Tuning a minibinder against an ArsR family regulator

The target is an ArsR family transcriptional regulator from Methanomicrobia, or possibly one domain of it.

Target sequence: MNSSLNDINYEKLEKLPPSAKLVFKTLEANGQMTQKDIIRETILPSRTVRYALNRLKEEKILLERFYFLDSRQSLYEIKRPMSNALAV

The binding site spans helices and loops, mixing nonpolar side chains with charged ones. A 91-residue minibinder meets it with its second and third helices.

Starting binder sequence: SAEREFRRKLERAERLKEEAKTMDKESSNRLLRKINSATSLFLNRFRKYERLMREGKYKEAEKLHRELMKLGQEFLDNVQRIIEEYRRRHQ

A model of the two together, with the target as the first chain:
Amino acid sequence: MNSSLNDINYEKLEKLPPSAKLVFKTLEANGQMTQKDIIRETILPSRTVRYALNRLKEEKILLERFYFLDSRQSLYEIKRPMSNALAV
Amino acid sequence: SAEREFRRKLERAERLKEEAKTMDKESSNRLLRKINSATSLFLNRFRKYERLMREGKYKEAEKLHRELMKLGQEFLDNVQRIIEEYRRRHQ
Repeated sequence: MNSSLNDINYEKLEKLPPSAKLVFKTLEANGQMTQKDIIRETILPSRTVRYALNRLKEEKILLERFYFLDSRQSLYEIKRPMSNALAV
Repeated sequence: SAEREFRRKLERAERLKEEAKTMDKESSNRLLRKINSATSLFLNRFRKYERLMREGKYKEAEKLHRELMKLGQEFLDNVQRIIEEYRRRHQ
């Protein structure tokens, strides 16, 4: 089976609102970002970015991590295809 | 019509790009790249809207159209605010 995690993400993404696609593409291009970073880069209202992030989280497309420097924020990134060593 | 509403958003995007060119070169280039990126996604989704219409999937097409118009409005309104704020700071 040669389906990658990226192929699965793109299939899920086709069914999501355009705002979620824009946030996804932004994370894909920039790597880890806080919500504030995403709002600044996408030029979308904060409410729209929060909605998009929630939709991406529901589809399990994102990793959400604790932002050590400011506990009120999360760091978001796109889940990466894992090596076979991690699939044990 | 959906095509006419879509065209109006694209025309507004082009007007805002011209306004952004009056900013300093670095700020202008950053904003133009973001507008172009959003426009590319908007066009891609409108092609999907057209496919859905040809396939007779009218409920899906209507939902996508509403989402595109909302996204376009929100994005372009914010671009306009960025340019206006820049002008106020550099009077």

All structures and outcomes here are computed predictions, and none has been checked by experiment. Each candidate makes one swap in the incumbent, the best design so far, and is compared with it. A swap is carried forward only if its candidate becomes the incumbent.

Binder S37, in helix 2, has no steady contact with the target. What does S37V do to the modelled strength of the complex?

Result: It is predicted to weaken it greatly, and the starting design stays. The binder can no longer be placed on the target with confidence. The old contacts do not explain so large an effect.

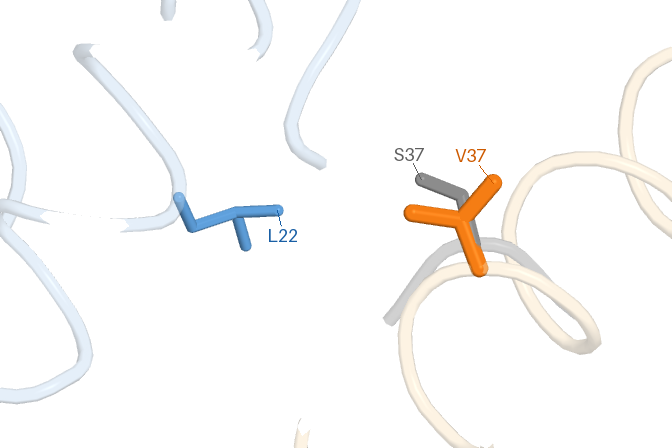
S37V laid onto the incumbent's pose near target L22, with the old side chain gray, the new one orange and the target blue. These views use one predicted model apiece and draw its polar contacts as dashes; the description keeps to bonds found in a majority of the models.

Binder L41, a turn further along, rests against target K21, L22 and K25. Where does the L41V candidate land relative to the incumbent?

Result: Above it in the predictions, so it becomes the incumbent. V41 still touches target K21 and L22, and binder R45 gains a hydrogen bond to the backbone of target L13. Binder K48 loses its salt bridge with target E14, and binder N78 its packing against target I43. The shorter nonpolar side chain may let the helix settle more comfortably.

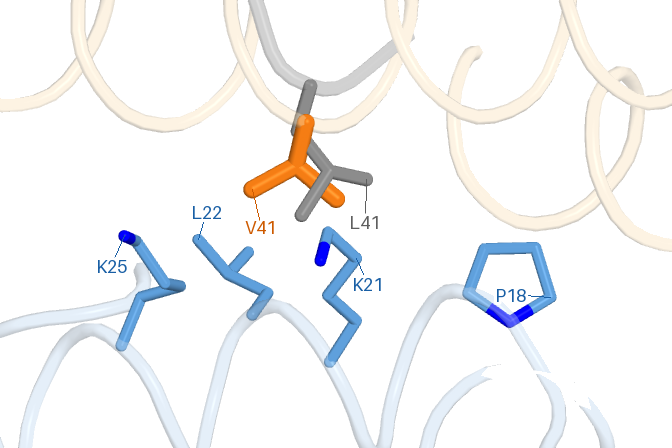
L41V beside target P18, K21, L22 and K25.

Binder K48, in helix 2, hydrogen bonds to the backbone of target E14. How does K48E alter the interaction between binder and target?

Result: The predicted interaction is diminished, and the swap is dropped. E48 loses that bond and puts a negative charge near target E14. Repulsion probably contributes, even though binder R45 picks up a bond to the same backbone.

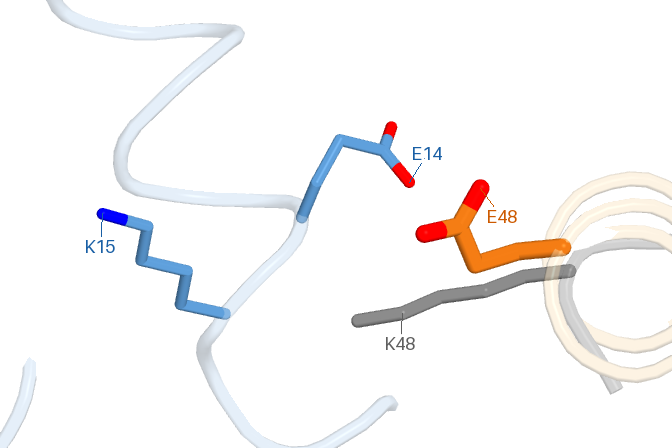
K48E beside target E14 and K15.

Binder E67, in helix 3, lies against target P17 and P18. Does E67I reduce the binder's predicted affinity?

Result: Yes, modelled affinity falls steeply, and no reliable bound arrangement emerges. Isoleucine might seem a natural partner for nonpolar proline rings, but that pairing does not help here.

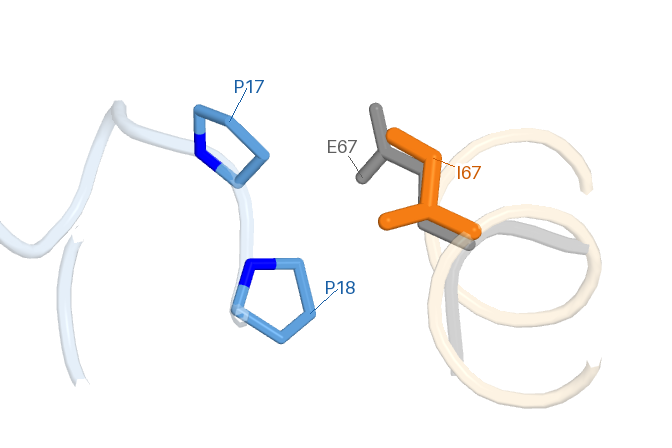
E67I laid onto the incumbent's pose near target P17 and P18.

Binder V79, further along helix 3, touches target I43. What is the likely effect of V79E?

Result: A large loss in binding is predicted, with the binder's position left uncertain. Glutamate probably pays a price for giving up water beside an isoleucine, whose side chain offers its charge no partner.

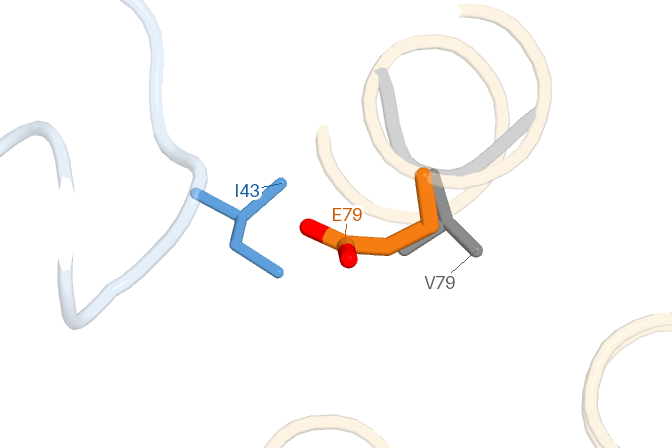
V79E laid onto the incumbent's pose near target I43.

Binder E67 still sits against target P17 and P18. What does E67H do to the modelled strength of the complex?

Result: It is predicted to weaken it severely. No trustworthy complex forms in the model, so it is unclear whether the added ring or the lost negative charge matters more.

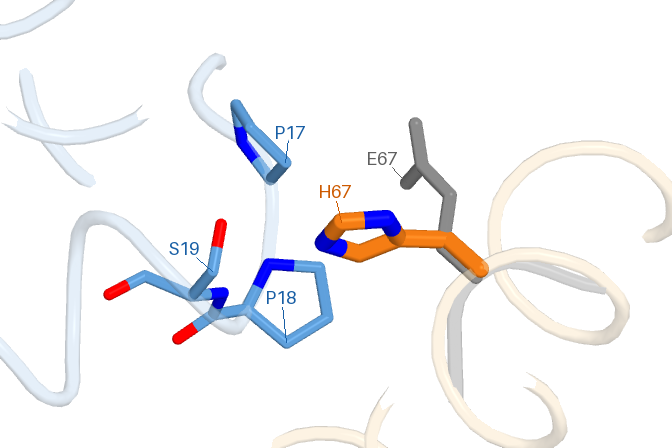
E67H laid onto the incumbent's pose near target P17, P18 and S19.

Glutamine resembles binder E67 in shape but would offer those same target prolines a neutral side chain. Where does the E67Q candidate land relative to the incumbent?

Result: Far below it in the predictions, again without a dependable placement. This incumbent seems sensitive to losing the glutamate, although contact with prolines does not explain why.

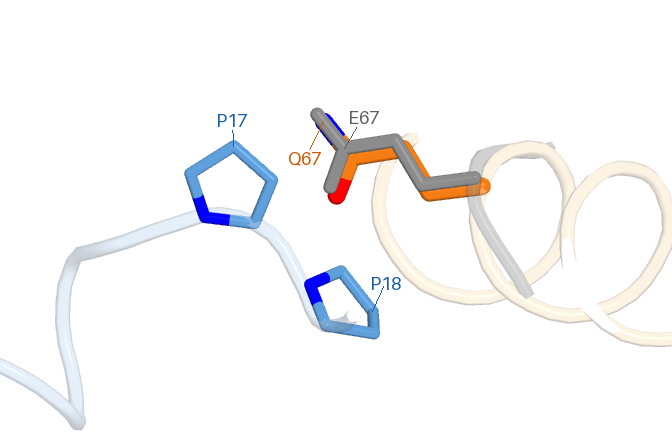
E67Q beside target P17 and P18.

With V41 in place, binder S37 just grazes target L22. How does S37V alter the interaction in this setting?

Result: The predicted interaction is enhanced, and the new incumbent carries both L41V and S37V. V37 also only brushes target L22, so contacts do not account for the gain. The same swap was very costly when binder position 41 held leucine. These positions lie a helical turn apart, so perhaps valine fits at 37 only when its neighbour is smaller.

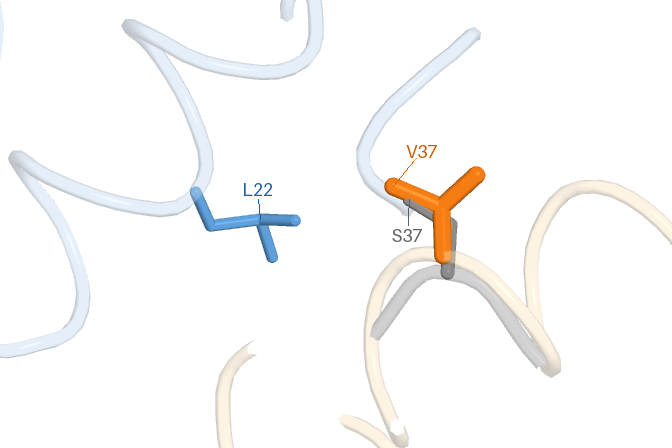
S37V beside target L22.

Binder V41 now nestles against target K21, L22 and K25. Does V41D reduce the binder's predicted affinity?

Result: Yes, computed affinity drops sharply, and the binder finds no convincing position. The target lysines might look inviting to an acid, but this spot probably presents their hydrocarbon stems along with the leucine. That would suit valine, accommodate leucine and penalize a short, charged aspartate.

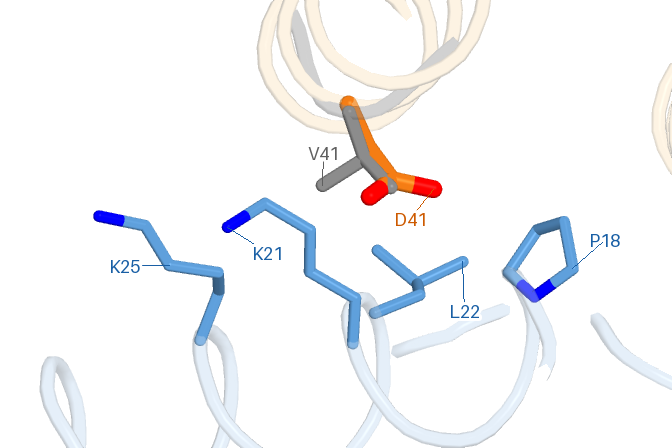
V41D laid onto the incumbent's pose near target P18, K21, L22 and K25.

Binder R45, in helix 2, hydrogen bonds to the backbones of target L13 and L16 and forms a salt bridge with target E14. It also leans on target P18 and K21, close to the lysine's positive charge. What is the likely effect of R45E?

Result: A gain in binding is predicted, and R45E joins the incumbent. E45 gives up the backbone bonds and the old bridge, keeps the packing, and forms a salt bridge with target K21. Binder K48 now lies against target E14 and nearer the like charge of target K21, while binder N44 loses contact with that lysine. Turning repulsion into attraction at position 45 seems to outweigh the lost bonds.

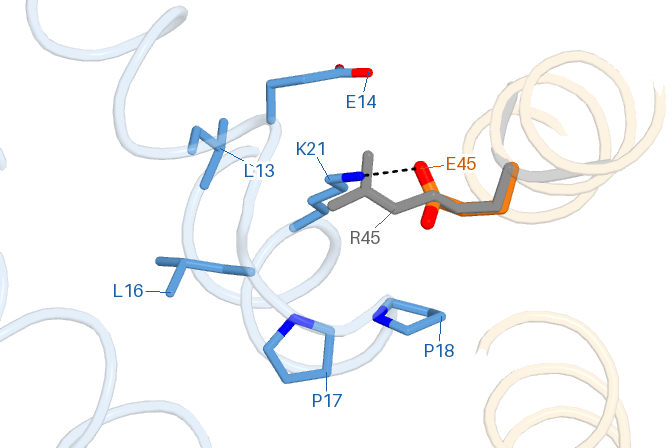
R45E beside target L13, E14, L16, P17, P18 and K21.

Binder F42, in helix 2, makes only glancing contact with target L22. What does F42Y do to the modelled strength of the complex?

Result: Nothing notable is predicted, so the incumbent stands. Y42 has no consistent target contact, suggesting that its added hydroxyl lies outside the working interface.

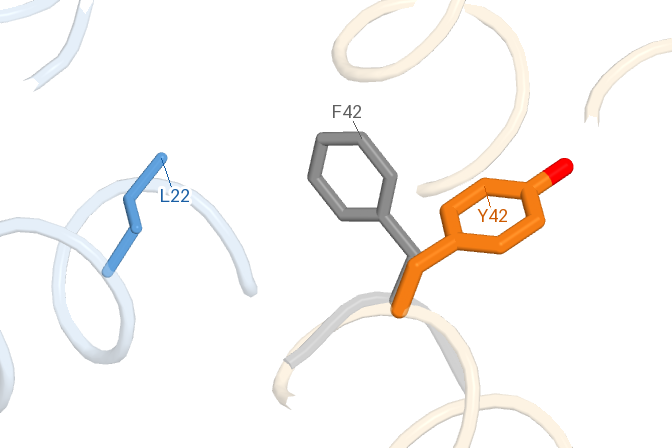
F42Y beside target L22.

In the present incumbent, binder E67 rests on target P18. Where does the E67Q candidate land relative to this design?

Result: On par in the predictions, so E67 stays. Q67 keeps the contact with target P18. This swap was very damaging before S37V and R45E arrived. They may have made the complex more tolerant, though the comparison cannot separate their contributions.

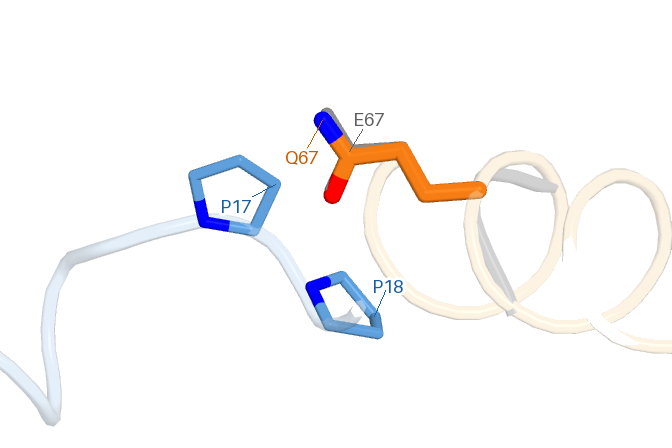
E67Q beside target P17 and P18.

Binder E74, in helix 3, touches target P45 and hydrogen bonds to target T48. How does E74M alter the interaction?

Result: It leaves the predicted interaction essentially unaltered. M74 keeps the proline contact without the hydrogen bond, and binder N78 stops packing against target I43. The bond may be worth little, or methionine's nonpolar surface may make up for it.

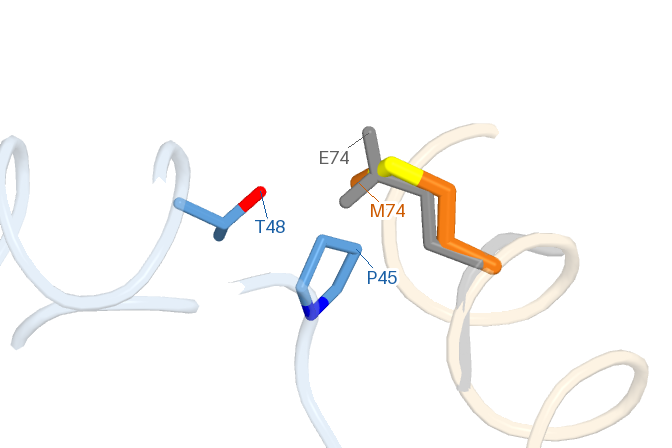
E74M beside target P45 and T48.

Binder K48 now meets target E14 through packing, a salt bridge and a backbone hydrogen bond, while sitting near target K21. Does K48L reduce the binder's predicted affinity?

Result: No, modelled affinity seems steady. L48 retains only the packing. Relief from repulsion by target K21 may offset the lost polar bonds, and unlike the glutamate tried earlier, leucine does not repel target E14.

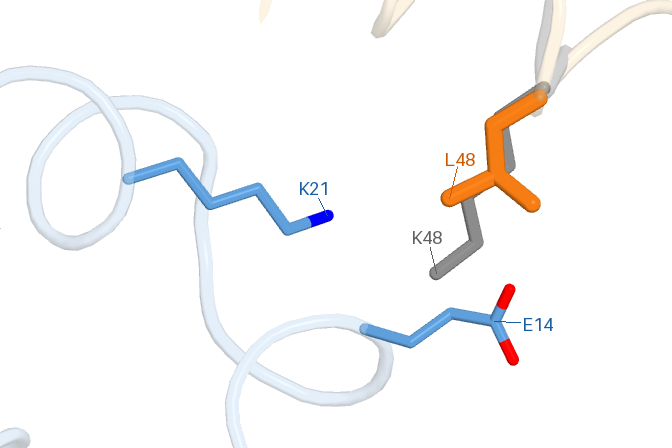
K48L beside target E14 and K21.

Arginine would reverse the charge of binder E67, which lies on target P18. What is the likely effect of E67R?

Result: No real change is predicted. R67 shifts its contact to target P17 and approaches the like charge of target R55. As with glutamine, this incumbent appears not to need an acid here.

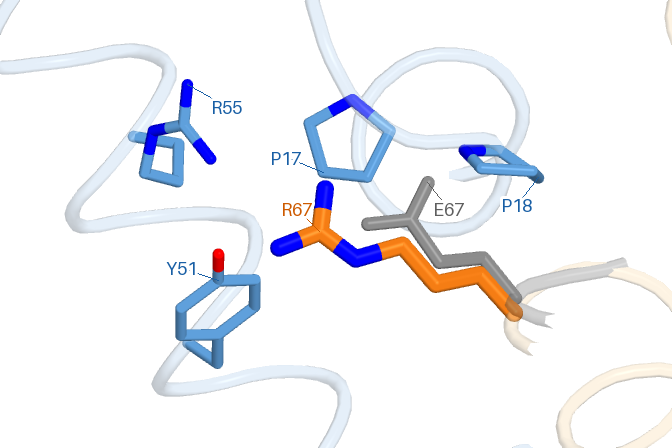
E67R beside target P17, P18, Y51 and R55.

Binder A38, in helix 2, sets its methyl group against target L22. What does A38F do to the modelled strength of the complex?

Result: Nothing notable, by prediction. Despite its size, F38 only skims target L22. The ring probably points away from that residue and adds little useful packing.

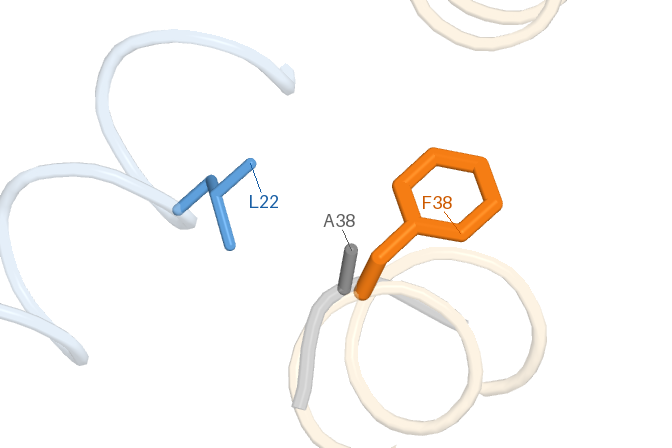
A38F beside target L22.

Binder R51, late in helix 2, forms a salt bridge with target E14. Where does the R51N candidate land relative to the incumbent?

Result: Level with it in the predictions. The shorter, neutral N51 has no lasting target contact. Salt bridges at an interface's edge compete with water, which may be why this one is dispensable.

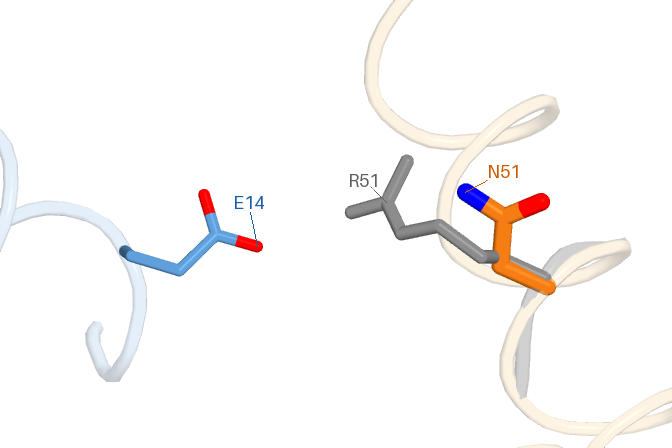
R51N beside target E14.

Binder L68, in helix 3, presses against target P18. How does L68S alter the interaction?

Result: The predicted interaction is about the same, and the incumbent remains. S68 scarcely reaches target P18 and binder L64 loses its contact there, while binder E67 gains one with target P17. Other binder residues around the proline, including L71, may cover it well enough.

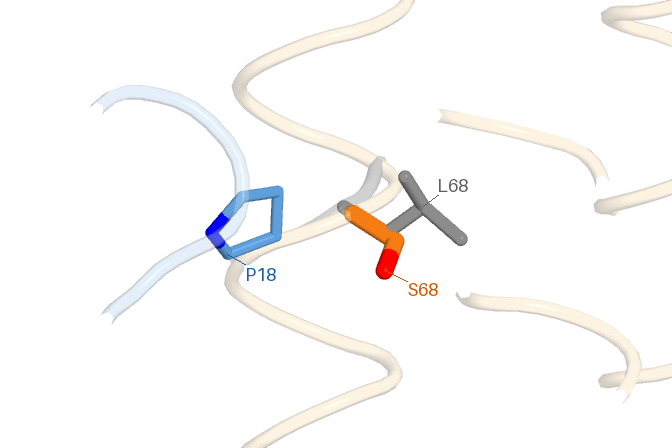
L68S beside target P18.

The best design overall carries S37V, L41V and R45E. It ranks far above the start in the predictions, and its interface is modelled with confidence.

Final binder sequence: SAEREFRRKLERAERLKEEAKTMDKESSNRLLRKINVATSVFLNEFRKYERLMREGKYKEAEKLHRELMKLGQEFLDNVQRIIEEYRRRHQ

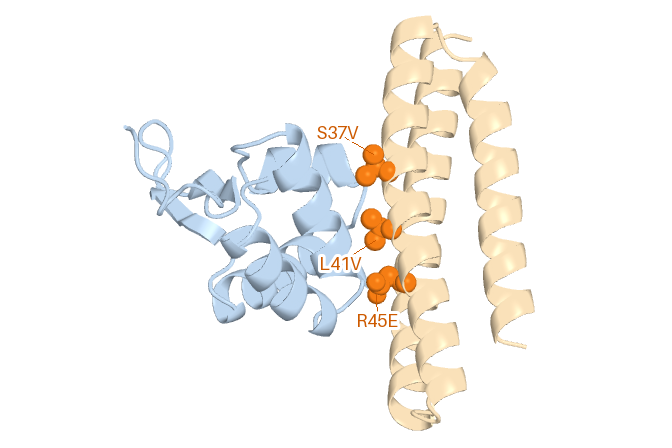
The whole final complex, with the target pale blue, the binder pale orange and side chains that differ from the start as orange spheres.

The predictions favor a binder that covers this target's nonpolar residues and matches the charges beside them. On binder helix 2, they prefer a compact nonpolar valine at 41, against target K21, L22 and K25, and a glutamate at 45 to pair with target K21. Valine at binder position 37 helps alongside V41 but is heavily penalized alongside L41.

On helix 3, binder L71 covers target P18, S19 and L44, while binder F75, V79 and I82 gather around target I43 and binder N78 bonds to its backbone. Of these, only position 79 was varied, so the case for nonpolar side chains at 71, 75 and 82 rests on modelled contacts alone. Binder positions 38, 42, 48, 51, 67, 68 and 74 each tolerate the single swaps tried in the final design, without a clear gain.

The predictions disfavor acids at binder positions 41 and 79, which face nonpolar surface, and at 48, beside target E14. They also make glutamate the safest choice at binder position 67, where replacements are tolerated in the final design but very costly in the one carrying L41V alone.